Mutating a minibinder against restriction endonuclease subunit R

The starting design is an 80-residue minibinder that lays two helices against restriction endonuclease subunit R from Crocinitomicaceae, of which the sequence here may be one domain. All structures and binding outcomes below are computed predictions, not measurements.

Target sequence: MEPLNLPNANLRLKKKNRRLYVWCIVRKKELICTPEEWVRQHFIHYLVNYRKIPIGLISSEFSLNYNGILKRADIVVFKKNTEPILIVECKAPNINLNQKTIFQIAQYNFKLNAKYLCLTNGLDHFYCEINTENGNINNIDEIPLDLVD

Starting design: LSEKILKKVYRVFFRLFKKDKKLEKKLFKAFDKAFKKGIPSYKEMKKLIKEARKLINKPHKKEVKELKELEKEVEEEEKQ

Folding the sequences together gives this model.
């Protein structure tokens, strides 16, 4: 697996039938460790271990229903009051990203109304802040230190 | 397609979703179709804007006006 631009994570890895599996501490199950899953698990551990976000405030593969149109957000972080605060989309490291790519996931925010969006391939990270009253988007370099209460 | 236009389109849809829950399914479907495979081309963005204008009506005069202005901005940017 390619080295990432994220803190080292102590991932629980297991080989089974020539496939690599990774333990997901959020979903509490073994997942096939694809390149995208490698990024996702590193980002989850970044949130938990570096950003000190309680695991109970993090959801992975979060389902959204727009009156019969089903979508899944990769990672959603909640505040202790149960309001969403951050949505993260993870891509494999070989997928090229730029700041405009974040607009592919901005649609999740029509329903979730989170304040921050993040798009990452584990090497490059793109963030924006959304004004939850008027929908104005501002590009930012990183999320705040006190993300959750 | 510029980040400026993307931000303006998002802001108009954001306001519509807050104001009119009856249109949520149709507006979301249109937005999702345009962004499903990546950032829309100029042609795809013009189509999204026109579809949104048809879905919203007289109760949303401000948003209709803004969408008309956005359609012109997309066309001007495409010509550059």
């Amino acid at each position: 697996m390619e080295p990432l631009n994220l803190p080292n994570a102590n991932l629980r890895l297991k080989k089974k039938n020539r496939r690599l599996y990774v333990w997901c501490i959020v979903r509490k199950k073994e997942l096939i460790c694809t390149p995208e899953e490698w990024v996702r698990q590193h980002f989850i551990h970044y949130l938990v271990n570096y950003r000190k976000i309680p695991i109970g405030l993090i959801s992975s593969e979060f389902s959204l229903n727009y009156n019969g149109i089903l979508k899944r957000a990769d990672i959603v972080v909640f505040k202790k009051n149960t309001e969403p605060i951050l949505i993260v989309e993870c891509k494999a490291p070989n997928i090229n990203l730029n700041q405009k790519t974040i607009f592919q996931i901005a649609q999740y925010n029509f329903k979730l109304n989170a304040k921050y969006l993040c798009l990452t391939n584990g090497l490059d990270h793109f963030y924006c802040e959304i004004n939850t009253e008027n929908g104005n988007i501002n590009n930012i370099d990183e999320i705040p230190l006190d993300l959750v209460d | 397609l510029s980040e400026k236009i993307l931000k303006k389109v998002y802001r108009v849809f954001f306001r519509l979703f807050k104001k009119d829950k009856k249109l949520e399914k149709k507006l979301f479907k249109a937005f999702d179709k345009a962004f499903k495979k990546g950032i829309p081309s100029y042609k795809e963005m013009k189509k999204l804007i026109k579809e949104a204008r048809k879905l919203i009506n007289k109760p949303h005069k401000k948003e209709v006006k803004e969408l008309k202005e956005l359609e012109k901005e997309v066309e001007e940017e495409e010509k550059q």

The binder's first helix runs along target Lys100, Phe103 and Phe110 and reaches the strands and turn from Ile130 to Asn139. Its second helix sets Phe28 against target Tyr66 and Ile69, while Glu24 and Asp32 form salt bridges with target Lys111 and Lys71. Throughout, residues numbered below 40 are the binder's and those above 60 are the target's. Each mutant is built from the running best, initially the starting design, and compared with it.

1. Problem: What do K7L and F17V, both in the first helix, do to binding? Solution: They are expected to reduce affinity and are dropped. Leu7 still lies against target Phe103 and Ile137, but cannot replace lysine's hydrogen bond to the Ile137 backbone. Val17 meets target Phe110 with a smaller, nonaromatic side chain. Either change could be the cost.

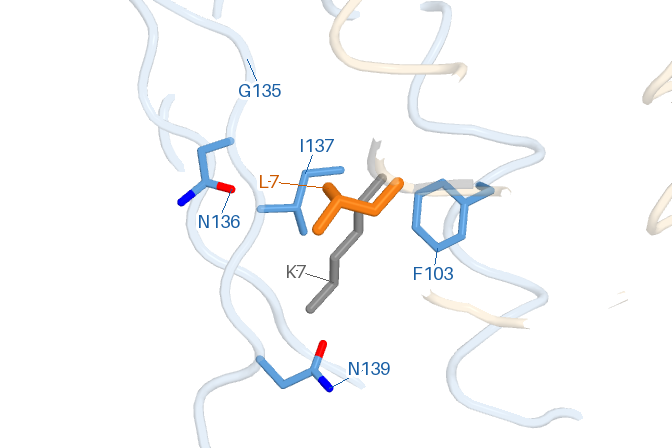
K7L is shown with target Phe103 and Ile137, the old side chain in gray, the new one in orange and target residues in blue. Each close-up shows one of several predicted models, with close polar atoms joined by dashes; a bond that most other predictions lack is treated as absent in the text.

2. Problem: How does the design fare with L6Y in the first helix and I39L in a loop? Solution: The pair is predicted to be neutral and is not kept. Tyr6 covers target Lys100 and Phe103, as leucine did. Leu39 adds Gln104 to its neighbors Lys100 and Thr101, while binder Asp32 loses its hydrogen bond to Gln107.

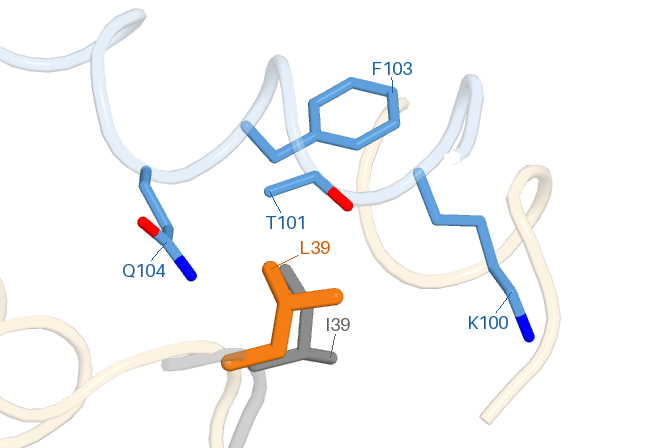
I39L is shown beside target Lys100, Thr101 and Gln104.

3. Problem: What follows from the adjacent first-helix mutations Y10M and R11T? Solution: The predicted effect is negative, so the running best stands. Met10 retains target Ala106, Phe110 and Ile137 and gains Phe103, but lacks the ring's reach to Ile130 and Gly135. Thr11 hydrogen-bonds to the Gly135 backbone, where arginine only grazed the turn. That bond apparently fails to offset the other changes, which include losing binder Lys7's bond to Ile137.

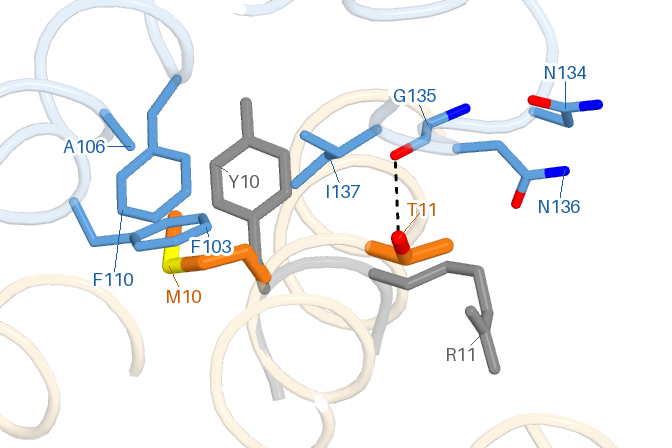
Y10M and R11T appear with target Phe103, Phe110, Gly135 and Ile137.

4. Problem: What happens with K25E in the second helix and K37R in the following loop? Solution: No appreciable change in affinity is predicted, and neither is retained. Glu25 stays against target Asn67 without lysine's hydrogen bond to its backbone, suggesting that this bond is dispensable. Arg37, like the lysine before it, scarcely reaches target Gln104.

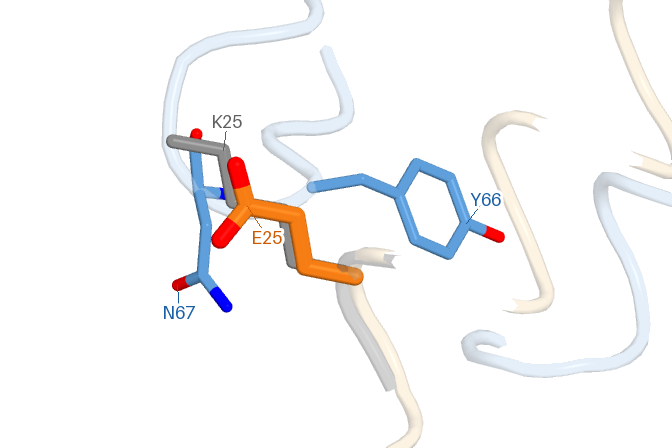
K25E is drawn next to target Tyr66 and Asn67.

5. Problem: How do E3D in the first helix and K25H in the second affect the design? Solution: Their predicted effect is neutral, leaving the running best in place. The shorter Asp3 largely withdraws from target Lys100 and loses the hydrogen bond to Asn139. His25 preserves the bond to the Asn67 backbone and also meets Ile69, so small losses and gains may cancel.

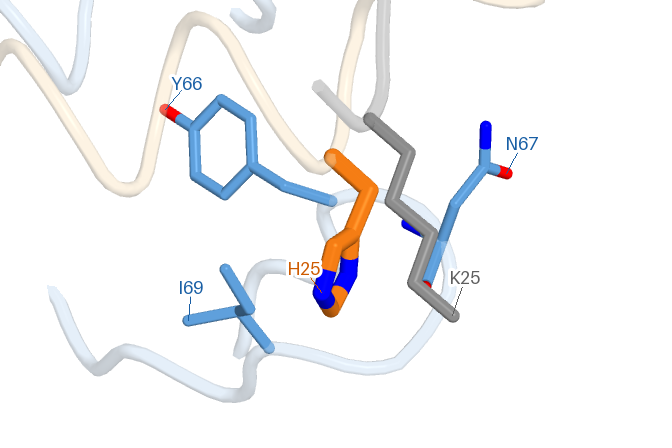
K25H is shown with target Tyr66, Asn67 and Ile69.

6. Problem: What comes of L1I at the amino terminus and Y10L in the first helix? Solution: Affinity is expected to stay about the same, and the mutant is set aside. Residue 1 bonds to target Lys100 through its backbone, which either side chain allows. Leu10 touches Phe103, Ala106, Phe110 and Ile137, just as methionine did. The predicted loss in mutant 3 may therefore reflect R11T or methionine's flexibility more than the missing ring.

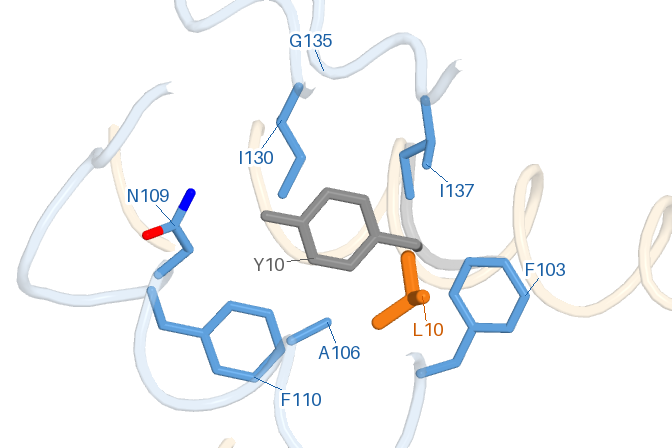
Y10L appears among target Phe103, Ala106, Phe110 and Ile137.

7. Problem: What is the effect of K7Y in the first helix with F28N in the second? Solution: It is a large predicted loss, and both are discarded. The mutant cannot be placed reliably on the target, so its contacts are unknown. Phe28 had nestled among target Tyr66, Ile69, Lys71 and Gln107, a site that small, polar asparagine would probably fill poorly. Bulky Tyr7 could also disturb the fit at Ile137.

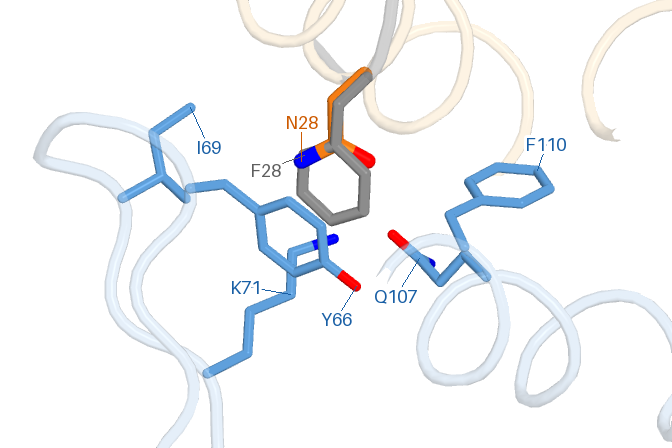
F28N is drawn with target Tyr66, Ile69, Lys71 and Gln107.

8. Problem: How does binding respond to D32Q and F35R in the second helix? Solution: They are predicted to weaken it greatly and are not adopted. No dependable bound arrangement emerges. Glutamine lacks the charge that paired Asp32 with target Lys71, and arginine puts a charge where Phe35 met hydrophobic Phe103. Both make the binder more positive near target lysines, a plausible further cost.

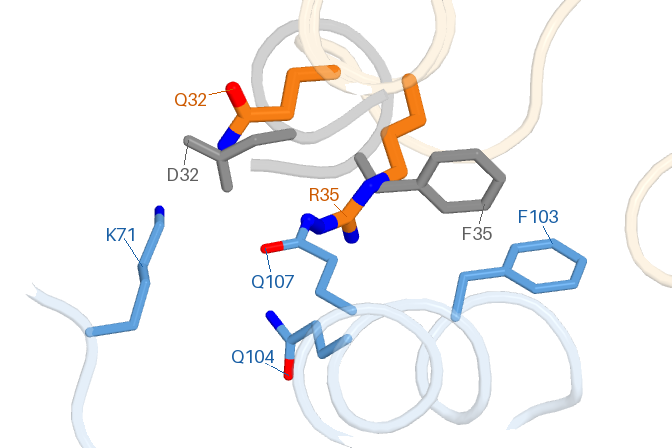
F35R and D32Q are shown with target Lys71, Phe103 and Gln107.

9. Problem: What do F13W in the first helix and F31Y in the second bring? Solution: They are expected to enhance affinity, and this mutant becomes the running best. Trp13 offers target Phe110 a broader ring. Tyr31 keeps phenylalanine's contacts with Gln107 and Phe110, and its hydroxyl adds a hydrogen bond to the Phe103 backbone. Gaining a polar anchor without giving up packing is a likely benefit, though the contributions of the two mutations cannot be separated.

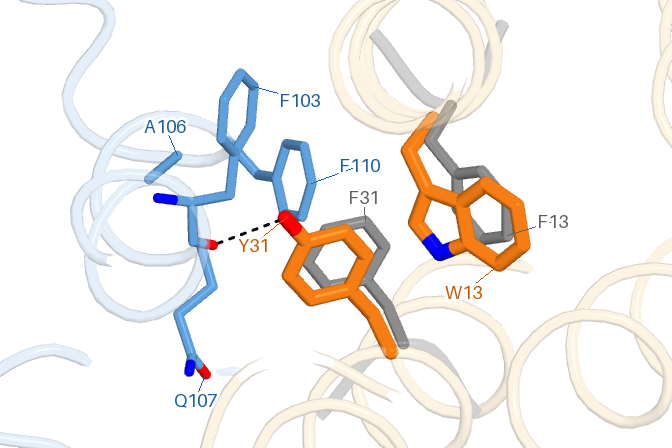
F31Y and F13W appear beside target Phe103, Gln107 and Phe110.

10. Problem: Where do F28L and Y31K, both in the second helix, leave the design? Solution: The pair is predicted to be strongly deleterious and is dropped. Leu28 touches target Tyr66 and Phe110 but no longer Ile69, Lys71 or Gln107. Lys31 remains against Gln107 and Phe110 without the bond to the Phe103 backbone. Removing neighboring rings while placing a charge beside Phe110 probably spoils this largely nonpolar patch.

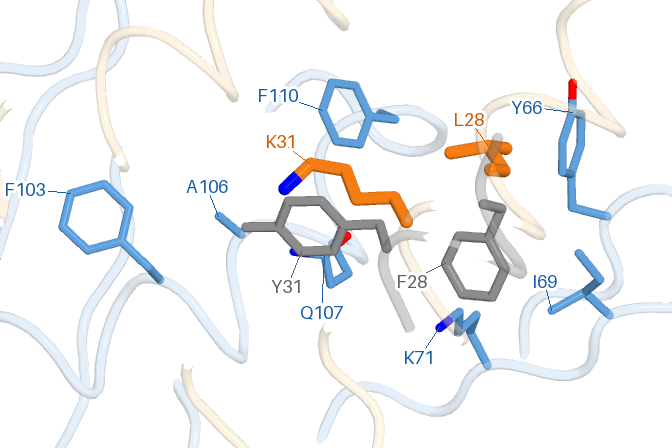
F28L and Y31K are drawn with target Tyr66, Ile69, Phe103, Gln107 and Phe110.

11. Problem: What if F28L is paired instead with L1V at the amino terminus? Solution: The predicted effect is negligible, and the running best is unchanged. Val1 keeps the backbone bond to target Lys100, and Leu28 holds on to Tyr66, Ile69 and Gln107, though not Lys71. Leucine thus seems adequate here, which points to Y31K as the main liability in mutant 10.

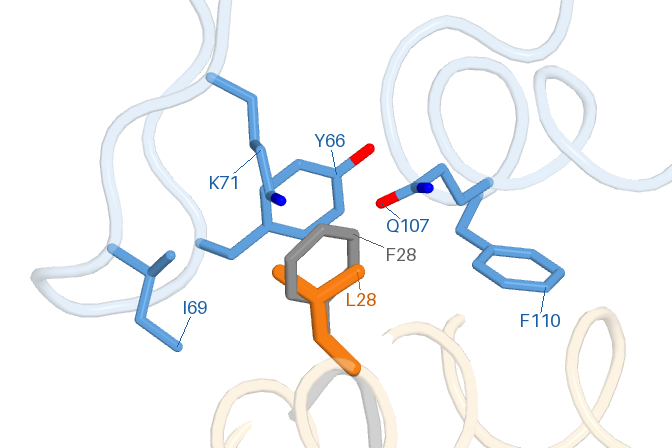
F28L is shown among target Tyr66, Ile69, Lys71 and Gln107.

12. Problem: How does a mutant with R11D and R15Y in the first helix compare? Solution: Affinity is expected to fall sharply, so neither is kept. Its placement is too uncertain for contacts to be read. In the running best, Arg11 hydrogen-bonds to target Asn136 and Arg15 only brushes Asn134. Losing that bond and shifting the charge may matter, but such light contacts do not explain so large an effect.

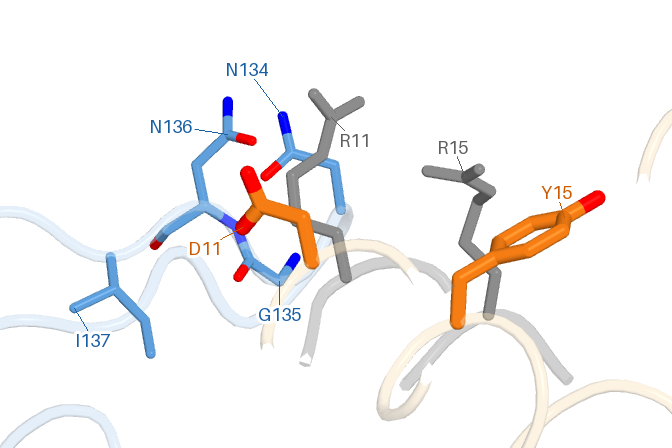
R11D and R15Y are laid onto the earlier design's pose, beside target Asn134, Gly135 and Asn136.

13. Problem: What results from F14Y and F17I in the first helix? Solution: They are predicted to be neutral and go no further. Tyr14 gains hydrogen bonds to target Asn113 and the Thr132 backbone. Ile17 keeps Phe110 but loses Tyr66, and the salt bridge from binder Glu24 to Lys111 disappears. The new bonds may merely compensate for the losses.

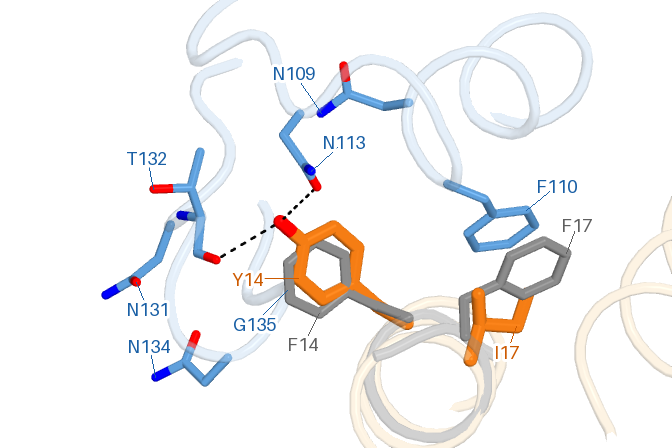
F14Y and F17I appear with target Phe110, Asn113 and Thr132.

14. Problem: What happens with E3W in the first helix and I39V in the loop? Solution: They are predicted to strengthen binding, and both join the running best. Glu3 touched target Lys100 and Phe103 and hydrogen-bonded to Asn139. Trp3 gives up that bond but extends to Gln99, Ile102 and Cys128, plausibly burying nonpolar surface that glutamate left open. Val39 touches Thr101 as well as Lys100. The contacts change most at position 3, although neither mutation is tested alone.

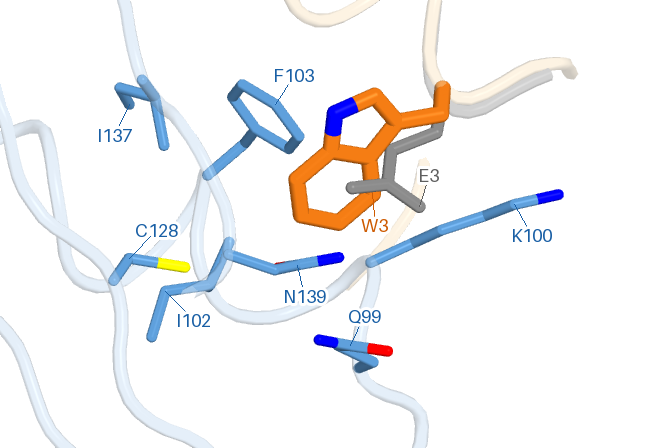
E3W is drawn among target Gln99, Lys100, Ile102, Phe103 and Cys128.

15. Problem: How do Y10F in the first helix and F28L in the second work together? Solution: The result is a predicted loss, and the running best stays. Phe10 lacks the hydroxyl with which Tyr10 now bonds to the backbone of target Ala106, and Leu28 falls short of Lys71 and Phe110. Leucine was tolerated at each position earlier, so the cost may arise from the combination or from the changed background.

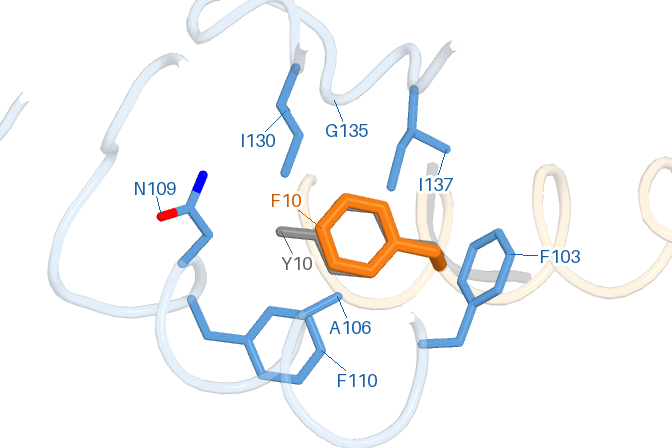
Y10F is shown with target Phe103, Ala106, Phe110 and Ile130.

16. Problem: What is the outcome of L6I in the first helix with K25Y in the second? Solution: The predicted effect is negative, and both are left behind. Ile6 keeps leucine's partners, target Lys100 and Phe103. Tyr25 rests on Asn67 and Ile69 without bonding to the Asn67 backbone. Mutant 4 lost that same bond with no predicted penalty, so the contacts offer no clear explanation.

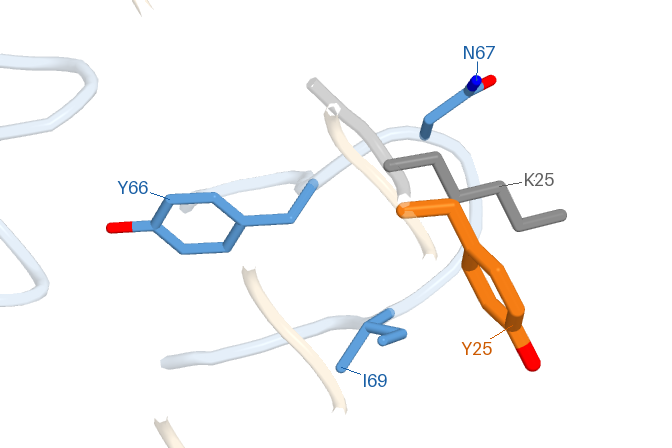
K25Y appears next to target Tyr66, Asn67 and Ile69.

17. Problem: What do the second-helix mutations E24H and Y31K do? Solution: They are expected to reduce affinity severely and are rejected. His24 forfeits the salt bridge to target Lys111. Lys31 bonds to the Phe103 backbone but loses the ring's contacts with Gln107 and Phe110. Since the salt bridge also vanished in neutral mutant 13, lysine at position 31 is again the likelier cause.

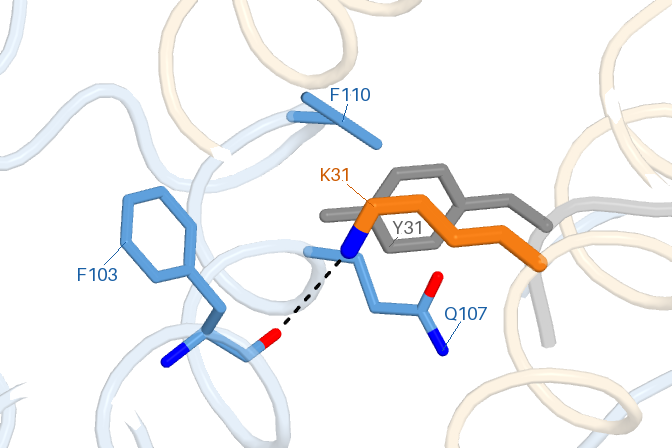
Y31K is drawn beside target Phe103, Gln107 and Phe110.

18. Problem: How does the design respond to Y31F in the second helix and K36E in the loop? Solution: This pair is predicted to weaken binding and is not carried forward. Phe31 still lies against target Gln107 and Phe110 but cannot hydrogen-bond to the Phe103 backbone. Glu36 preserves its own backbone's bond to Gln104. This suggests that the Tyr31 hydroxyl is useful, though the charge reversal may also contribute.

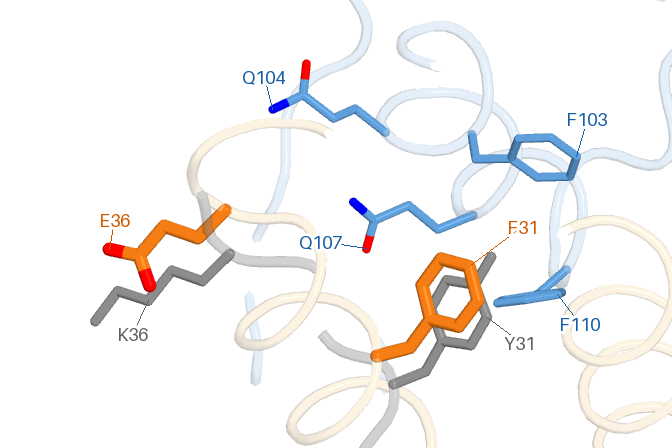
Y31F and K36E are shown with target Phe103, Gln104, Gln107 and Phe110.

19. Problem: What comes of K7Q in the first helix and D32S in the second? Solution: They are predicted to be beneficial, giving a new running best. Gln7 keeps the hydrogen bond to the backbone of target Ile137, trades the one to Asn138 for one to the Gly135 backbone, and lies along Asn136 and Ile137. An amide can both donate and accept hydrogen bonds, which may suit this strand. Ser32 replaces the salt bridge to Lys71 with hydrogen bonds to Lys71 and Gln107. Either mutation, or both, could be responsible.

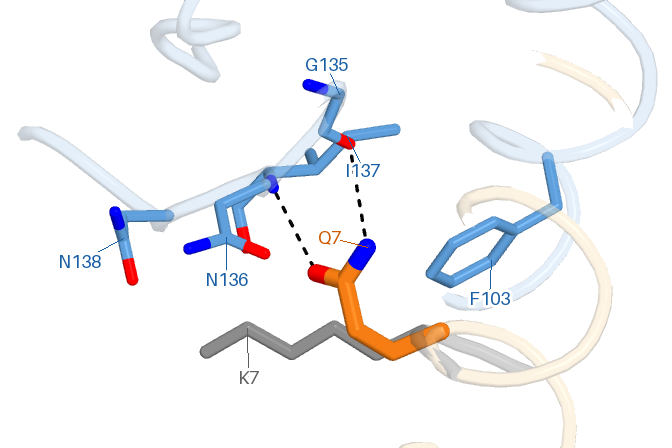
K7Q appears with target Phe103, Gly135, Asn136 and Ile137.

The best design overall carries E3W, K7Q, F13W, F31Y, D32S and I39V. It shows a large predicted gain over the start, and its interface is modelled with confidence.

Final design: LSWKILQKVYRVWFRLFKKDKKLEKKLFKAYSKAFKKGVPSYKEMKKLIKEARKLINKPHKKEVKELKELEKEVEEEEKQ

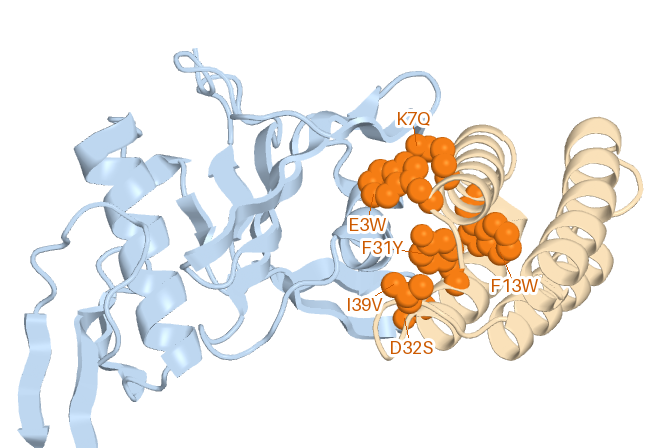
The final complex is shown with the target in pale blue, the binder in pale orange and side chains that differ from the start as orange spheres.

The predictions favor a binder that covers target Phe103 and Phe110 with large nonpolar side chains. Binder Trp3, Leu6 and Phe35 gather around Phe103, while Trp13, Phe17 and Tyr31 meet Phe110, and Tyr10 spans both. Position 31 appears best served by tyrosine, which combines ring packing with a bond to the target backbone. Position 28 suits a hydrophobic residue facing target Tyr66 and Ile69, with phenylalanine the safer choice and leucine sometimes tolerated.

Around this core, the predictions favor hydrogen-bonding side chains: Gln7 and Arg11 along the target strand from Gly135 to Ile137, and Ser32 beside target Lys71 and Gln107. Because the mutations came in pairs, these individual preferences remain inferences. The clearest thing to avoid is lysine at position 31. The predictions also disfavor combinations that replace Phe28 or Phe35 with a polar or charged residue, or that remove Arg11 and Arg15 together.